Researcher: The target is a UspA domain-containing protein from Eubacteriales.

Target sequence: MSKNNKAPCVMVCVTPQQSCRRLIEAGARIAKEENLPLAVISVFKEKNGFNANEGGALENLFECAKKVDANMNIYFNDSPALVVAVSAKKNNASTLVTGFPAEGSSGFIARIHEILPELPITMVDNESSEYKIIPVDKQELDKAKNLNTSSVH

Starting binder: MSEKIEYPEKDKKYLNVFVNMDPESFEKLIKRFSKRADPDYLLVLIFPPGTDEETFEKYFEIYKKIKNTHILIARPLDKDDEDNYKVFKVK

Modeller: All structures and binding effects here are computed predictions, so experiments could show something different.

Researcher: Does the binder mutation N20Y improve or worsen binding? N20, in a loop, hydrogen-bonds to the backbone of target F76.

Modeller: It is predicted to worsen it, so the starting binder stays. Tyrosine only grazes target Y75 and F76, and the hydrogen bond disappears. The ring probably cannot reproduce the small amide's reach to that backbone.

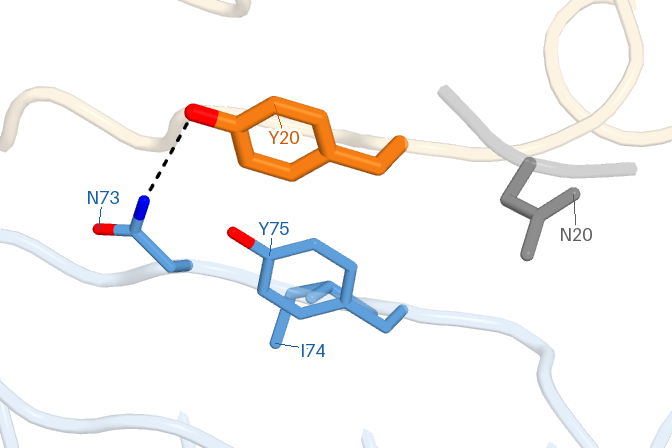
N20Y near target N73, I74 and Y75, with the old side chain gray, the new one orange and target residues blue. The close-ups each come from a single predicted structure, whose polar contacts are dashed; the text goes by what most predictions agree on, which may be fewer bonds.

Researcher: Does a variant with L15I, S25E, D38T and Y41D hold on more tightly? Binder L15 packs against target F62 and M72, S25 contacts target F50, D38 forms a salt bridge with target K66, and Y41 touches target K66 and A70.

Modeller: Seemingly not; its predicted grip stays similar, and it isn't kept. The binder shifts, with I15 against target F62 and A65, and E25 bonding to the backbone of target N48. T38 loses contact, but D41 takes over the salt bridge, perhaps compensating.

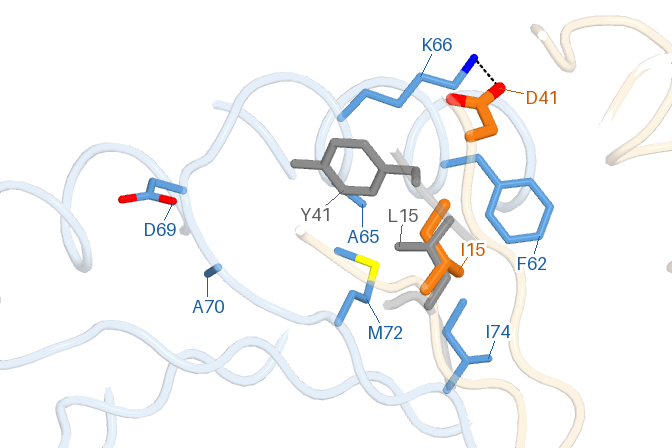
Y41D and L15I with target F62, A65, K66, D69, A70, M72 and I74.

Researcher: Give a verdict on V17P with D81L: tighter, looser or the same? V17, in the binder's second strand, rests on target I74, while D81 has no steady contact.

Modeller: Much looser, by prediction, with no reliable bound arrangement. That strand pairs with a target strand through backbone hydrogen bonds. Proline lacks a backbone NH and distorts strands, making it the likelier cause, though D81L isn't excluded.

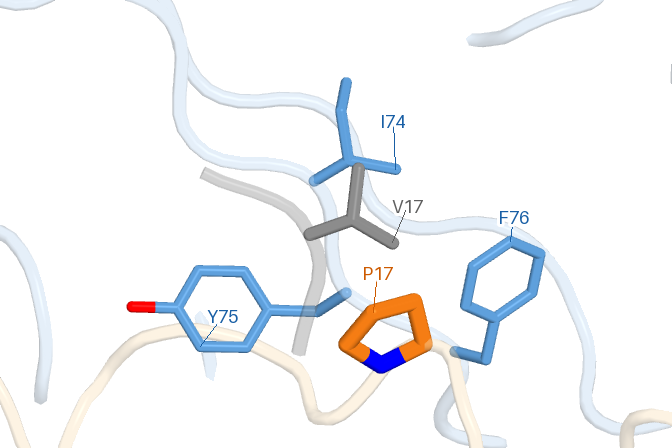
V17P with target I74, Y75 and F76.

Researcher: Should N16D with L29Y bind worse than the best design so far? Binder N16 pairs with the backbone of target M72 and I74 and hydrogen-bonds to target N73. L29, in the first helix, packs against target F50.

Modeller: Yes, far worse in the prediction, which finds no convincing placement. Aspartate removes a side-chain hydrogen-bond donor, and tyrosine brings a hydroxyl to an oily patch. Either could be responsible.

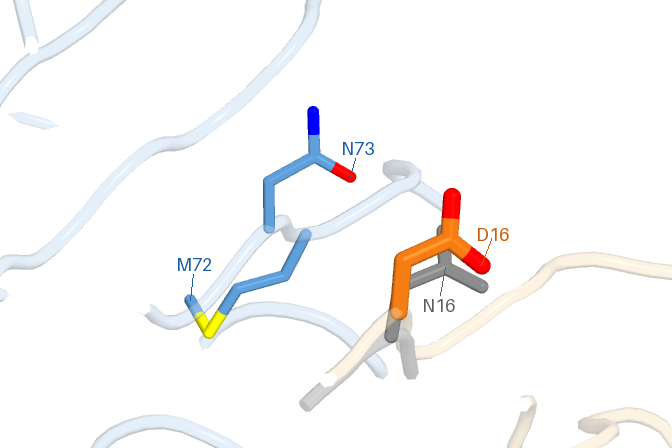
N16D with target M72 and N73.

Researcher: So if I introduce L15N and L29F, does binding go down? These leucines cover target F62 and M72, and target F50, respectively.

Modeller: Yes, predicted binding drops sharply. The binder moves, losing the backbone bonds from its Y14. N15 has no lasting contact, and F29 lands on target F100 and Y131. A polar amide may suit the hydrophobic site at 15 poorly, but the mutations aren't separated.

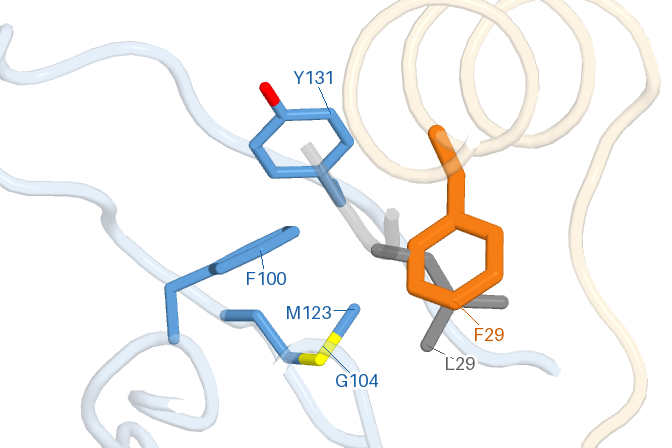
L29F with target F100, G104, M123 and Y131.

Researcher: Would N16Y alone, replacing the asparagine that bonds to target N73, make the binder lose grip?

Modeller: Yes, its modelled grip loosens greatly, and no dependable pose emerges. A rigid ring may fit badly beside the paired strands.

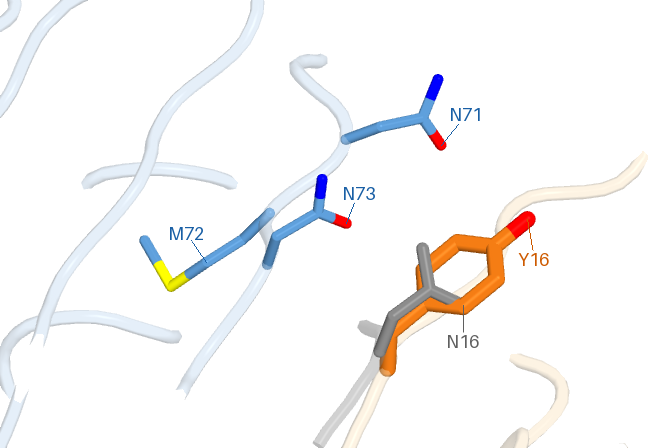
N16Y with target N71, M72 and N73.

Researcher: Does N16R, at that same contact with target N73, improve or worsen binding?

Modeller: It improves predicted binding and becomes the best design so far. Arginine preserves the strand pairing and the bond to N73, plausibly because it is flexible and donates hydrogen bonds. Elsewhere, binder V17 reaches target F76, K79 bonds to target K90, and D81 forms a salt bridge with target K6.

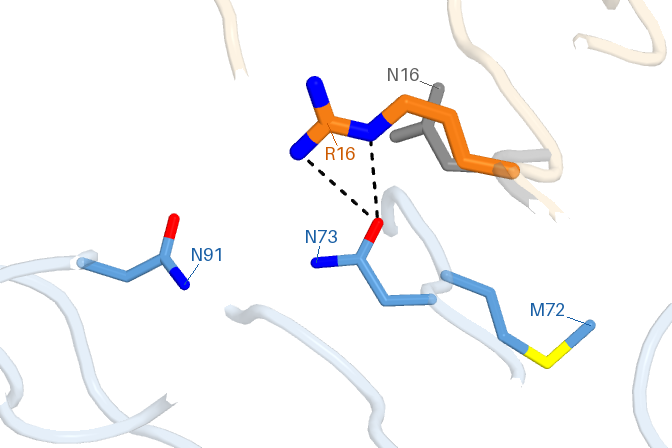
N16R with target M72, N73 and N91.

Researcher: Does R16F hold on more tightly? It replaces the arginine now bonded to target N73.

Modeller: Seemingly not; the predicted grip is far weaker, without a trustworthy pose. Phenylalanine offers no side-chain hydrogen bond and, like tyrosine, may be too rigid here.

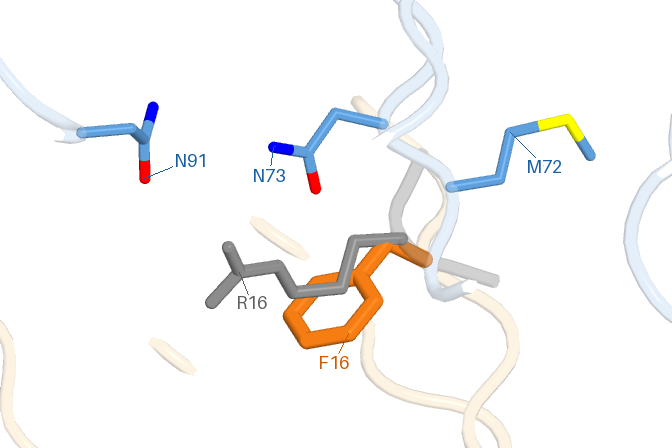
R16F with target M72, N73 and N91.

Researcher: What is the verdict on E6K, L15I, L29F and R36Y together? Binder E6 has no steady contact. L15 touches target F62, M72 and I74, L29 touches target F50, and R36 lies against target F62 while forming a salt bridge with target E63.

Modeller: Tighter, as modelled, so all four carry forward. Binder K6 stays free, I15 retains target F62 and M72, and F29 adds target L58. Y36 lies along target E59, F62 and E63, hydrogen-bonding to E63 and, through backbone, to K66. Broader aromatic packing may explain the gain, though no mutation can claim it alone. F29's presence here also points suspicion at L15N in the earlier pair.

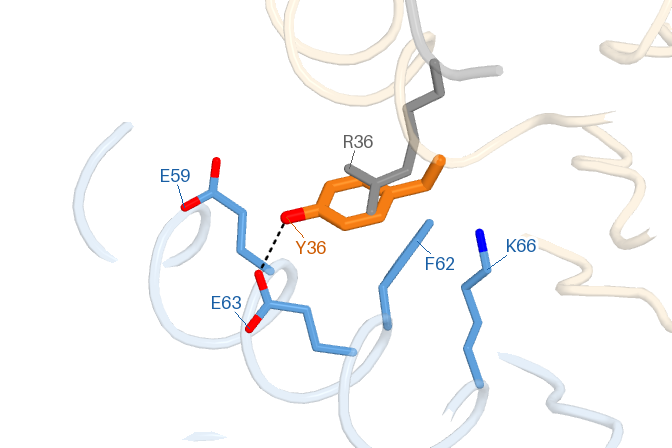
R36Y with target E59, F62, E63 and K66.

Researcher: Should N20M bind worse than the best design so far? Binder N20 now hydrogen-bonds to target E46 as well as the F76 backbone.

Modeller: Yes, it is expected to be far worse, with no credible docking. Methionine cannot replace those bonds. Together with N20Y, this suggests a compact polar group belongs here.

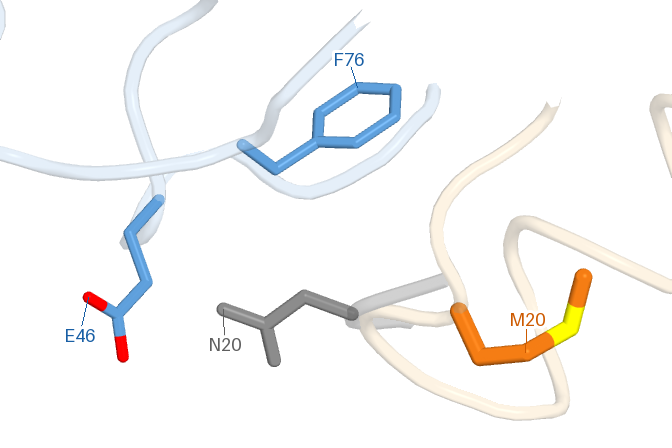
N20M with target E46 and F76.

Researcher: If I introduce M21F, does binding go down? This binder loop methionine packs against target F76.

Modeller: No, predicted binding holds steady, and M21 stays. The ring touches target G49, F50 and F76, but binder N20 loses its bond to F76, and binder K35 its salt bridge with target E59. The gains and losses may cancel.

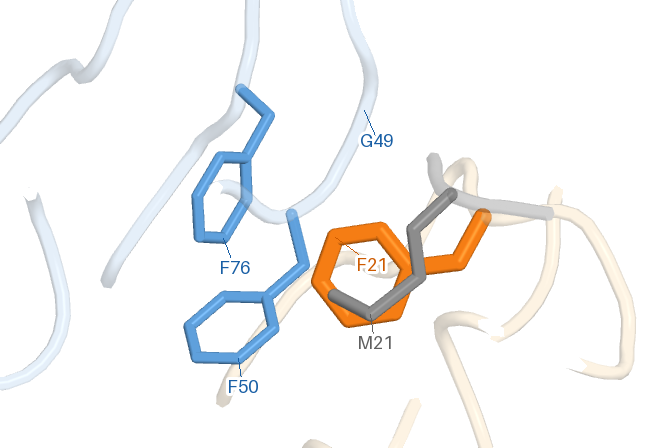
M21F with target G49, F50 and F76.

Researcher: Would R16M lose grip? Binder R16 both packs against and bonds to target N73.

Modeller: Yes, the computed grip loosens greatly. The backbone pairing survives, but the N73 contacts go, including one from binder F18. Methionine is long and flexible too, so arginine's polar tip probably matters.

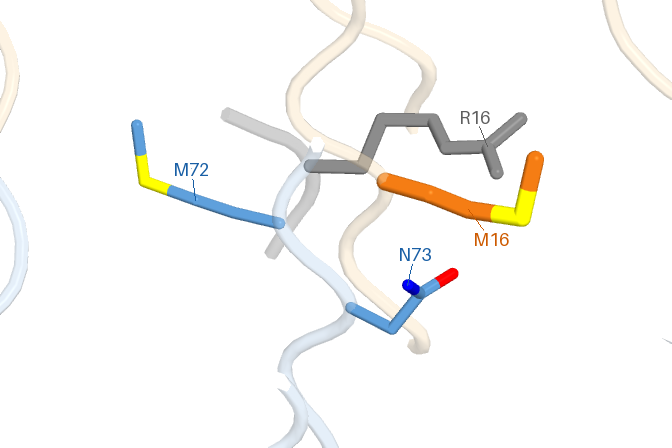
R16M with target M72 and N73.

Researcher: Do L45F and E82D improve or worsen binding? L45, in the binder's third strand, has no steady target contact, and loop residue E82 hydrogen-bonds to target Y75.

Modeller: They improve it in the prediction, giving a new best design so far. F45 still makes no stable contact, and D82 only brushes target K6 and K90. Binder F29 gains target F76, but other contacts vanish, so the interface doesn't clearly explain the result.

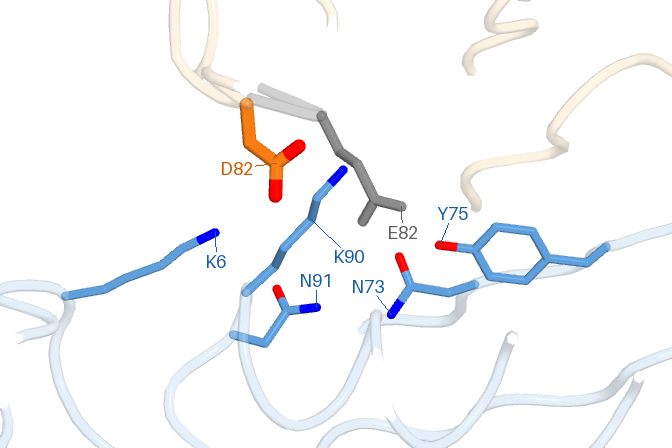
E82D with target K6, N73, Y75, K90 and N91.

Researcher: Does F29V hold on more tightly? Binder F29 now covers target F50, L58 and F76.

Modeller: Seemingly not; the modelled grip is similar, so F29 remains. Valine keeps F50 and F76, while binder R32 picks up L58 and loses its salt bridge with target E59. A smaller hydrophobic side chain apparently suffices.

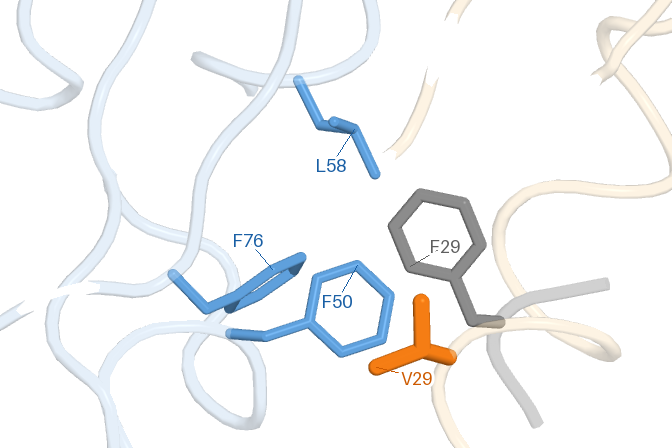
F29V with target F50, L58 and F76.

Researcher: Is K13R with Y41L tighter, looser or the same? Binder K13 bonds to the backbone of target D69. Y41 packs against target K66 and D69 and bonds to the A70 backbone.

Modeller: About the same, by prediction, so neither is kept. R13 bonds to the backbone of target A65 and V68, while L41 packs against target A65 and K66 without tyrosine's hydrogen bond. This looks like an even exchange.

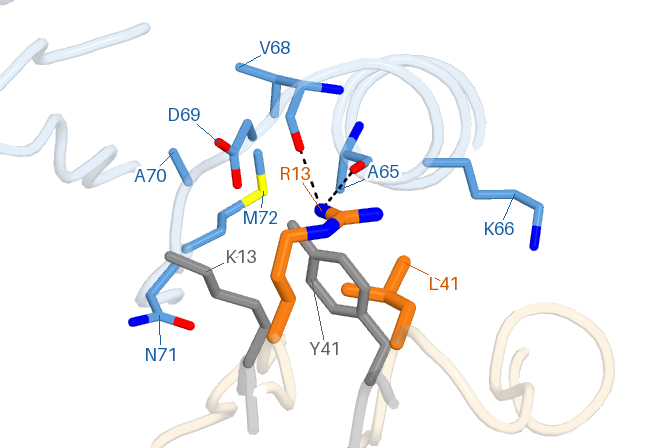
K13R and Y41L with target A65, K66, V68, D69, A70, N71 and M72.

Researcher: Which design is best overall, and what does this target want?

Modeller: It carries E6K, L15I, N16R, L29F, R36Y, L45F and E82D, and is predicted to bind far better than the start, with a confidently modelled interface.

Final binder: MSEKIKYPEKDKKYIRVFVNMDPESFEKFIKRFSKYADPDYLLVFIFPPGTDEETFEKYFEIYKKIKNTHILIARPLDKDDDDNYKVFKVK

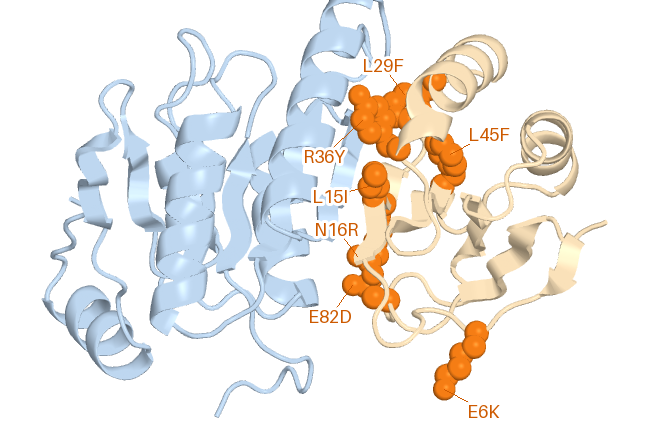
The whole final complex, with the target pale blue, the binder pale orange and side chains that differ from the start as orange spheres.

Modeller: The predictions favor an intact binder strand at 14 to 18, paired with target M72 to I74. They favor leucine or isoleucine at 15 and arginine at 16, although arginine's bond to target N73 is not evident in the final model. Asparagine at 20 suits target E46 and the F76 backbone.

Hydrophobic binder residues at 21, 29 and 33 cover the patch around target F50, L58, F62 and F76, with some freedom of size at 21 and 29. Binder Y36 lies along the target helix, where binder R32 and K35 pair with E59, and binder D38 with K66.

The predictions argue against aromatics or methionine at 16, and tyrosine or methionine at 20. Proline at 17, asparagine at 15, aspartate at 16 and tyrosine at 29 also look risky, though each appears only alongside another mutation.